Let's begin with a lysine. It sits on a helix of our target, a bacterial antibiotic biosynthesis monooxygenase, and two acidic side chains of our starting nanobody reach for it at once.

Here is the target: MIVRISEIEVYPEYLEEYLKFAVEVAEDSVQKESGVVSIYPMMLISDNHQIRILEIYENQEAYKNHIASKHFQKYKQGTLHMVKSLNLVDTYQLSEENFKRIFKKSKSIK

And here is the starting nanobody: QLQLVESGGGLVQAGGSLRLSCTASGFFDAMGWFRQGPGKEREFVASIVLLGDRTNYADSVKGRFTISRDNAKNTLYLQMNSLKSEDTAVYYCAAVVETSKYVVTGESEYDYWGKGTRVTVSS

Folding the sequences together gives this model.
């Protein structure tokens, strides 16, 4: 399982537009790719130009399929000029065996 | 599938110039050129990181080669001037989909590779 945090700084004039791209790619990825467990965009309370994305992929193959996907490429192409800085923070799971007990799909979707 | 296709290789006399192109079917945070000469290991030539247009060159080509890109055409270029016989190699385009690094010189850092284009520099 691959767990990564993307740290993104967005130029102020593009924040609103960037957020639309980020939400769209997150939804498309989870819905269209069974190997994408999470793409969860967040914004710092203290600085609304600082975005954090929690990314979870089942394996390396799932990650490779994701970065080649049409919806990811649309996001990358559309946002390249909006991003002031990017930092990719690789992590390890603390516990693999309890993953299904920690991450639950919502049963009350609409 | 994301693809990289090189072109522009050929035969050129020492001291001459040649421009390589690499057309990409997607966008990448970094792209680069590697080369493999006869009987040698593949080696780094140049890289460009798209965020901030940062370039890096191998010492052996610095001042003679220029890496550049055209985002509208999604194409990477390598302008090679003052060519020497030791520049004879198969030149490979390579790309990294996402990176936060400003310098990407390691072969293992690159996710996608082209098939290569041959450059022969004659005396």
């Amino acid at each position: 399982m691959i767990v990564r945090i993307s740290e993104i700084e967005v130029y102020p004039e593009y924040l609103e537009e960037y957020l639309k791209f980020a939400v769209e790619v997150a939804e498309d990825s989870v819905q269209k790719e069974s190997g994408v467990v999470s793409i969860y965009p967040m914004m710092l309370i203290s600085d609304n130009h600082q975005i954090r994305i929690l990314e979870i992929y089942e394996n390396q193959e799932a990650y490779k399929n994701h970065i080649a996907s049409k919806h990811f490429q649309k996001y990358k192409q559309g946002t390249l000029h909006m991003v002031k800085s990017l930092n990719l923070v690789d992590t390890y799971q603390l516990s693999e065996e309890n993953f299904k007990r920690i991450f639950k799909k919502s049963k009350s979707i609409k | 599938q994301l693809q990289l296709v090189e072109s522009g290789g050929g035969l050129v006399q020492a001291g001459g110039s040649l421009r390589l192109s690499c057309t990409a079917s997607g966008f990448f945070d970094a792209m680069g050129w590697f080369r493999q000469g006869p009987g040698k290991e593949r080696e780094f030539v140049a890289s460009i990181v798209l965020l901030g247009d940062r370039t890096n060159y191998a010492d052996s080509v610095k001042g003679r080669f220029t890496i550049s890109r055209d985002n509208a055409k999604n194409t990477l270029y390598l302008q090679m001037n003052s060519l020497k016989s030791e520049d004879t190699a198969v030149y490979y385009c390579a790309a990294v989909v996402e990176t936060s690094k400003y310098v990407v010189t390691g072969e293992s850092e690159y996710d996608y590779w082209g098939k290569g284009t041959r450059v022969t520099v004659s005396s």

That lysine is target K76, and its partners are binder D29 and E98, counting straight along each chain rather than by an antibody scheme. Every structure and effect you'll meet is a prediction, and real binding may differ. Each mutant is made from the best design so far, the incumbent, and compared with it.

## Methionine at 100

S100->M gives a weaker predicted binder than the incumbent. The binder's serine rests against target N87 and hydrogen-bonds to the backbone of L88, on a strand. Methionine is longer and has no hydroxyl, and with it the nanobody cannot be placed reliably. We keep serine.

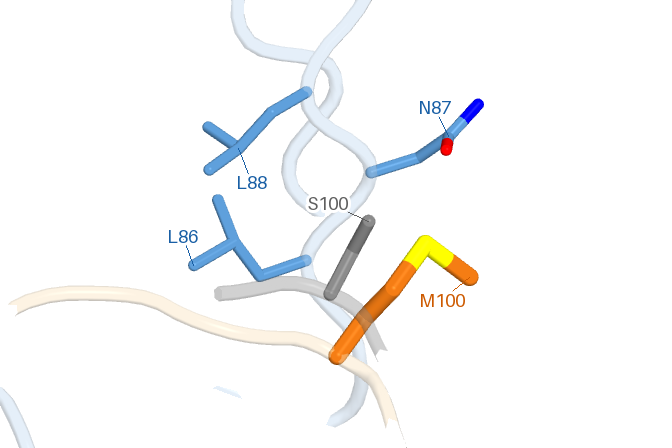
S100->M beside target L86, N87 and L88, with the old side chain gray, the new one orange and target residues blue. In every panel, a dashed line is a polar contact in that particular model; a bond that most other predictions lack is treated as absent in the text.

## Glutamine at 27

Predicted binding after F27->Q is about the same. Both residues lie against target Q77 and make a backbone hydrogen bond to Q73, so those contacts seem not to need a ring. The incumbent stays.

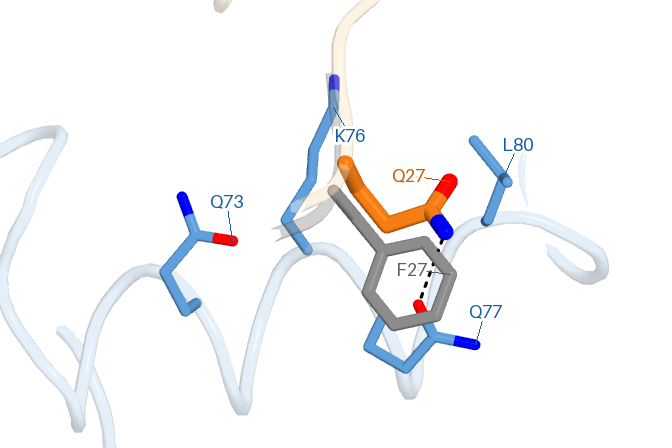
F27->Q with target Q73, K76, Q77 and L80.

## Asparagines at 27 and 29

For the F27->N/D29->N variant, modelled binding deteriorates. Neutralizing binder D29 removes the charge behind its salt bridge to target K76, a plausible cost. But with two mutations and no trustworthy complex, we can't assign the blame. Neither is kept.

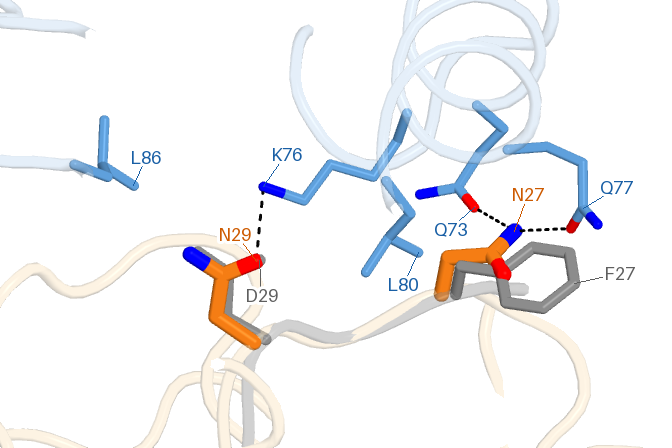
F27->N/D29->N with target Q73, K76, Q77, L80 and L86.

## Isoleucine at 100

Given S100->I, the model expects diminished binding, and it finds no convincing arrangement for the pair. Like methionine, isoleucine puts hydrophobic bulk where serine meets target N87 and L88. Crowding or the lost hydrogen bond could be responsible, and serine stays.

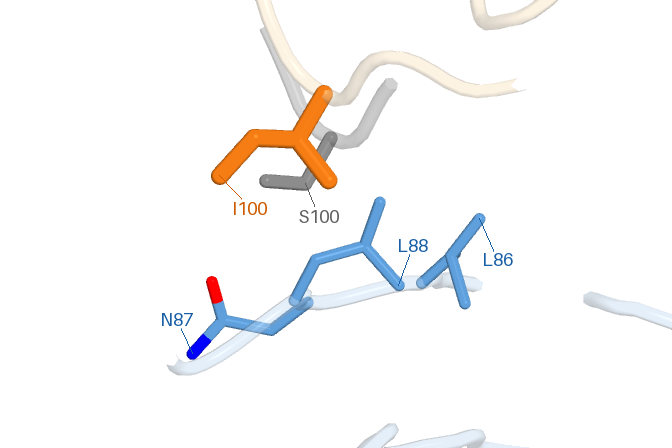
S100->I beside target L86, N87 and L88.

## Asparagine at 51, tyrosine at 99

L51->N/T99->Y appears to have little effect on predicted binding. Binder 51 gives up its contact with target K84 and S85 and only grazes L80 and H81, while tyrosine, like threonine, hardly reaches target L86 and L88. Among other shifts, binder E98 trades its salt bridge to target K76 for a hydrogen bond to Y63. Gains and losses may cancel, and we keep the incumbent.

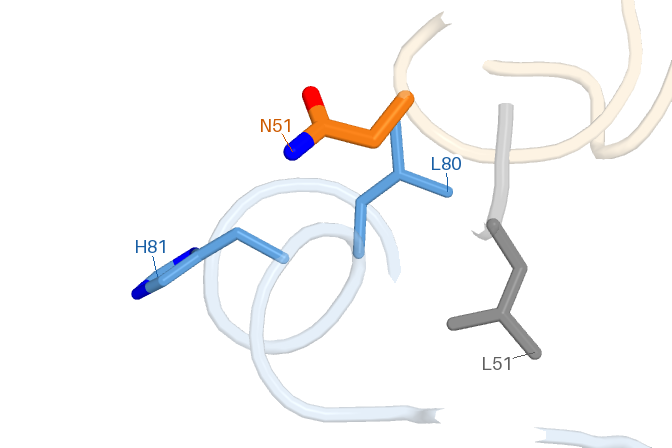
L51->N near target L80 and H81, with the old binder laid onto the new pose.

## Arginine at 51

The model suggests that L51->R leaves affinity higher than before. The contacts don't readily explain this. Leucine's packing against target K84 and S85 goes, and arginine comes close to the like charge of K76, although binder F27 now leans on that lysine. This mutant becomes the incumbent.

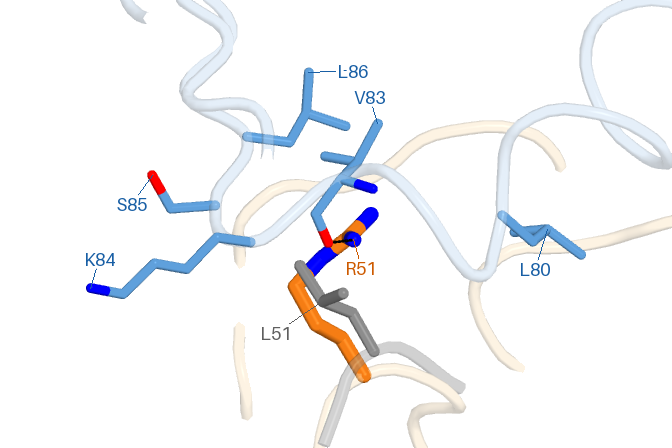
L51->R with target L80, V83, K84, S85 and L86.

## Leucine at 51, phenylalanine at 98

As a variant of the incumbent, R51->L/E98->F is predicted to be a far weaker binder. It undoes our gain and puts a large uncharged ring where binder E98 forms salt bridges with target R4 and K76. Both mutations may contribute, but there is no dependable structure to inspect. We drop them.

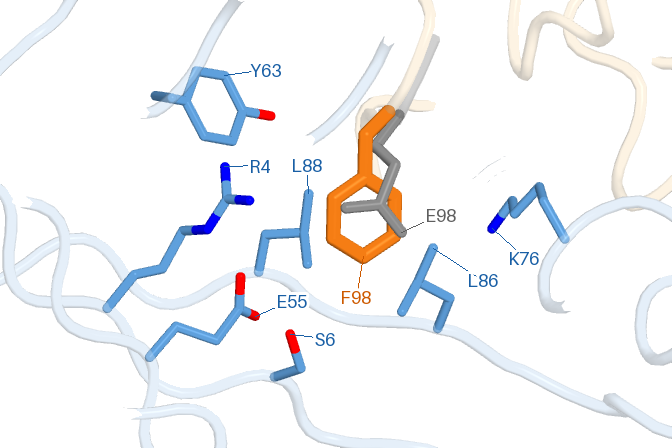
E98->F with target R4, E55, Y63 and K76 among its neighbors.

## Tryptophan at 97

Computed binding after V97->W is weaker. The binder's valine nestles against I67 and F72, a hydrophobic patch on the target's helices. Tryptophan is hydrophobic too, yet the pose becomes uncertain, so perhaps it is too large. Valine stays.

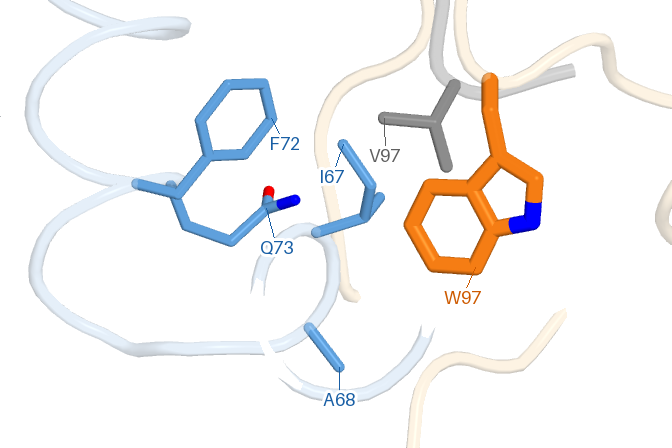
V97->W with target I67, A68, F72 and Q73.

## Glutamine at 98, tryptophan at 111

For the E98->Q/D111->W variant, predicted binding improves. Glutamine gives up the salt bridges but still touches target F72, hydrogen-bonds to K76, and no longer holds a negative charge near E55. At binder 111, aspartate meets only target I67, whereas tryptophan spreads along that helix over Q60, Y63, K64 and I67. Binder R51 also settles against target V83, K84 and L86. Less repulsion, more buried surface or both could explain the gain, and we carry the pair forward.

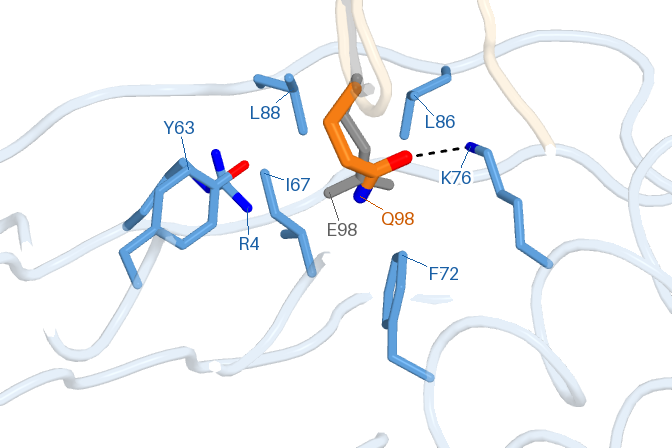
E98->Q with target R4, Y63, F72 and K76 among its neighbors.

## Isoleucine at 28, tryptophan at 100

Given F28->I/S100->W, the model expects greatly diminished binding and offers no reliable complex. In the incumbent, F28 just brushes target L80 and S100 rests on target N87. Bulk at 100 is a familiar suspect, though the phenylalanine might support its own loop. We keep neither mutation.

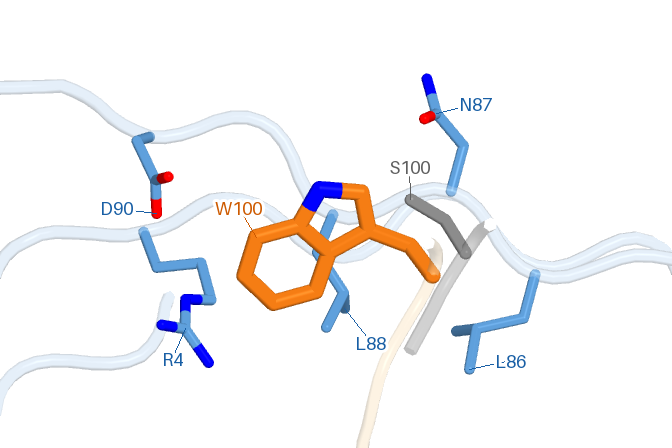
S100->W with target R4, L86, N87, L88 and D90.

## Glycine at 100

S100->G appears to improve modelled binding. Contact actually shrinks: glycine loses the packing on target N87 and only skims L86 and L88, while binder R51 lets go of target L86. Since larger residues fare badly here, my inference is that this loop benefits from room or backbone freedom. Glycine joins the incumbent.

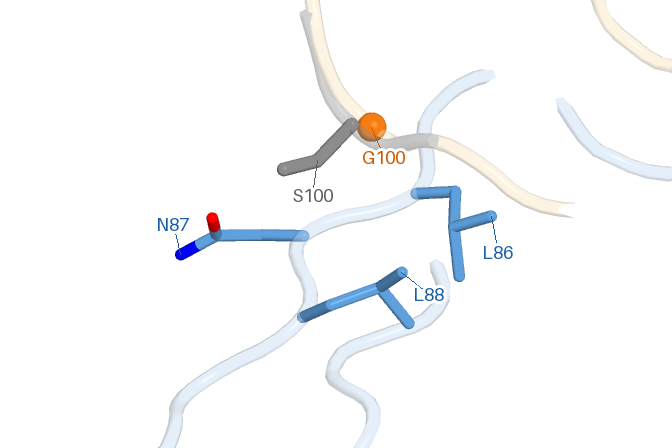
S100->G beside target L86, N87 and L88.

## Isoleucine at 99

The model suggests that T99->I leaves affinity about where it was. Either side chain makes only glancing contact with target L86 and L88. Elsewhere, binder L50 picks up target L80, and binder W111 loses target Q60. Threonine stays.

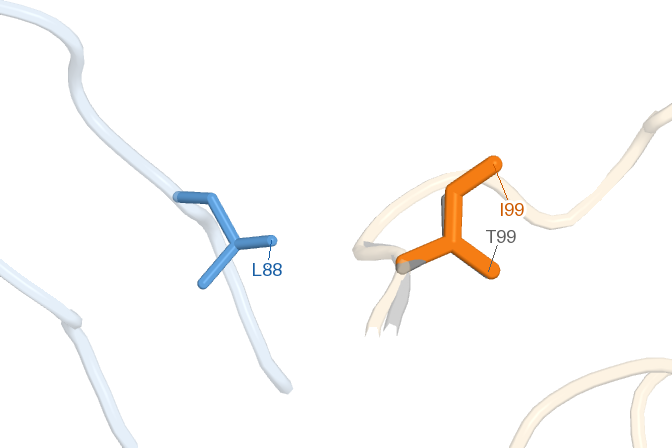
T99->I near target L88.

## Arginine at 100, phenylalanine at 112

G100->R/Y112->F makes a far weaker predicted binder, with no settled position on the target. Binder Y112 scarcely meets target K64, I67 and A68, and loses only a hydroxyl. I suspect the long arginine at 100, though this mutant doesn't isolate it. The incumbent stands.

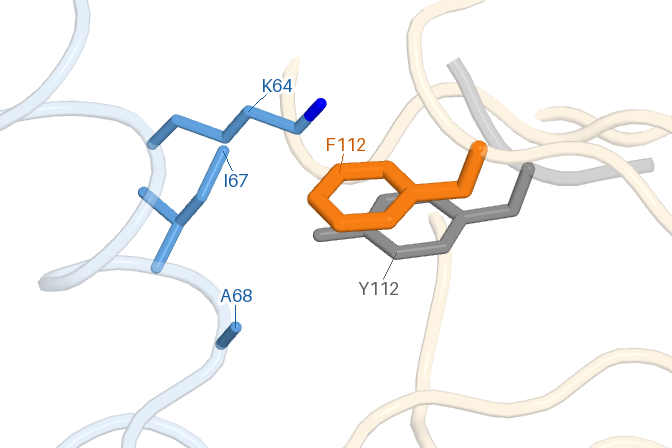
Y112->F near target K64, I67 and A68.

## Glutamate at 97, tryptophan at 98

Binding after V97->E/Q98->W is expected to be much weaker. A charge replaces the valine on target I67 and F72, and a bulky ring replaces the glutamine that hydrogen-bonds to target K76. Either could disrupt the interface, and no credible pose emerges to tell us more. Both are discarded.

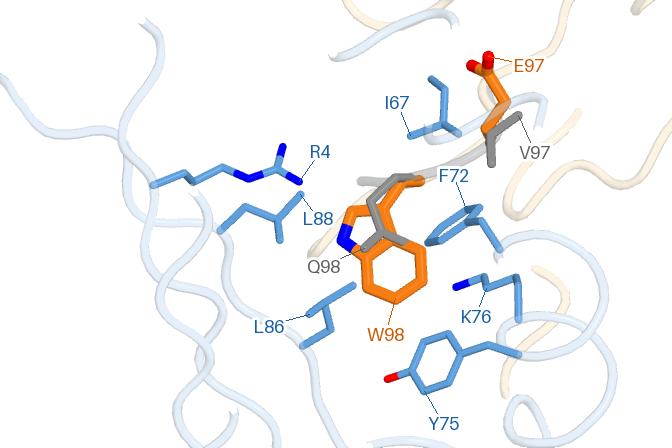
V97->E/Q98->W with target I67, F72, Y75 and K76 among their neighbors.

## Tryptophan at 29

For the D29->W variant, computed binding deteriorates sharply, and the nanobody's placement becomes unclear. This time binder D29 changes alone. Both mutants that remove it fare poorly, which suggests its salt bridge to target K76 matters, although tryptophan's size may add to the damage. Aspartate stays.

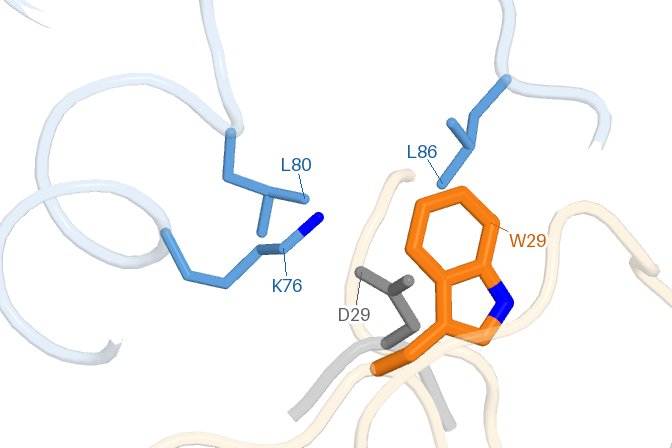
D29->W with target K76, L80 and L86.

## Asparagine at 27

Given F27->N alone, the model expects diminished binding. Yet asparagine keeps the contacts with target Q73, K76 and Q77, and even adds a hydrogen bond to Q73, so the contacts don't account for the loss. Perhaps it covers less of the helix than phenylalanine or the longer glutamine. We leave it behind.

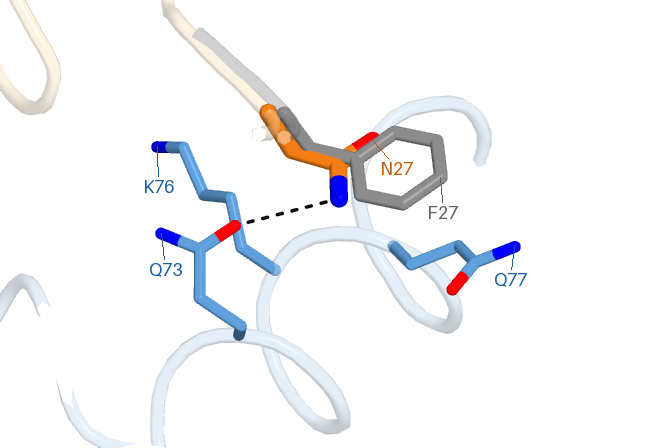
F27->N with target Q73, K76 and Q77.

## Tryptophan at 27, leucine at 104

F27->W/V104->L appears to improve predicted binding. Tryptophan keeps the backbone hydrogen bond to target Q73 and lays a broader ring against K76 and Q77. Binder 104 has no consistent target contact before or after. Meanwhile binder L50 gains target L80, binder R51 is no longer close to target K76, and binder W111 loses target Q60. It's tempting to credit the ring, but leucine could act indirectly. Both enter the incumbent.

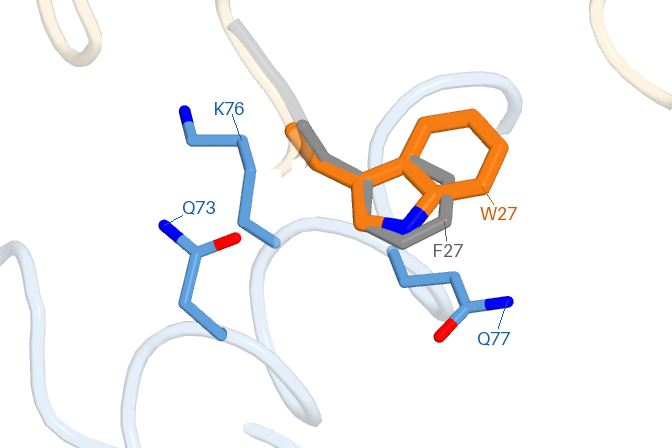
F27->W with target Q73, K76 and Q77.

## Lysine at 51

The model suggests that R51->K leaves affinity far lower than before. Arginine lies along target V83, K84 and S85, where a loop runs into a strand, while lysine retains only V83. The charge is the same, so arginine's reach and flat guanidinium group probably make the difference. We keep arginine.

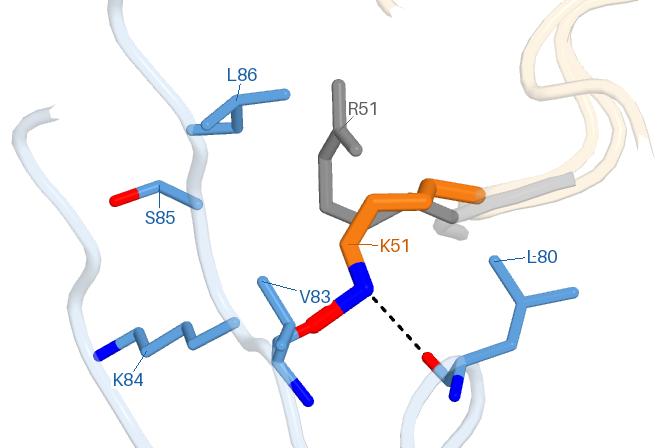
R51->K with target L80, V83, K84, S85 and L86.

## What this target asks for

Our best design overall carries F27->W/L51->R/E98->Q/S100->G/V104->L/D111->W. It is predicted to bind far better than the starting nanobody, through a confidently modelled interface.

Here is its sequence: QLQLVESGGGLVQAGGSLRLSCTASGWFDAMGWFRQGPGKEREFVASIVLRGDRTNYADSVKGRFTISRDNAKNTLYLQMNSLKSEDTAVYYCAAVVQTGKYVLTGESEYWYWGKGTRVTVSS

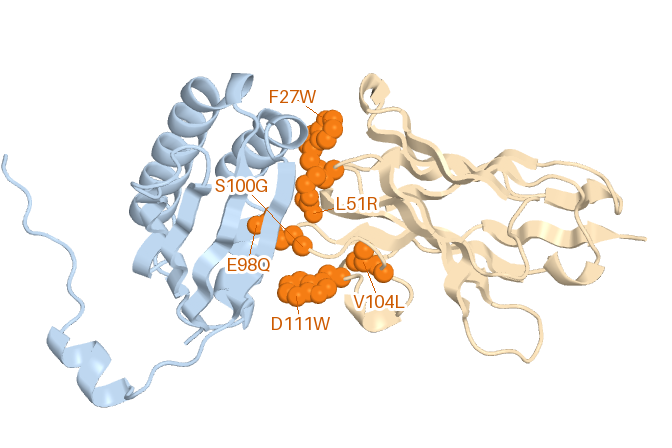
The final complex, with the target pale blue, the binder pale orange and side chains that differ from the start as orange spheres.

So let's return to our lysine. The predictions favor surrounding target K76 with an aspartate at binder 29 for a salt bridge, a glutamine at 98 for a hydrogen bond, and a broad ring at 27 for packing. They favor a compact hydrophobic residue at 97 against target I67 and F72, and a tryptophan at 111 over target Y63 and I67. Remember that the choices at 27, 98 and 111 each arrive as part of a pair.

Toward the strand, the predictions favor arginine at binder 51 and glycine at 100, while 99 seems tolerant. Binder L2 adds packing on target A68 and Q73, and binder L50 on target L80, though neither is ever varied. What the predictions advise against is bulk at 97 or 100, large rings at 29 or probably 98, asparagine at 27, and treating lysine as a stand-in for arginine at 51.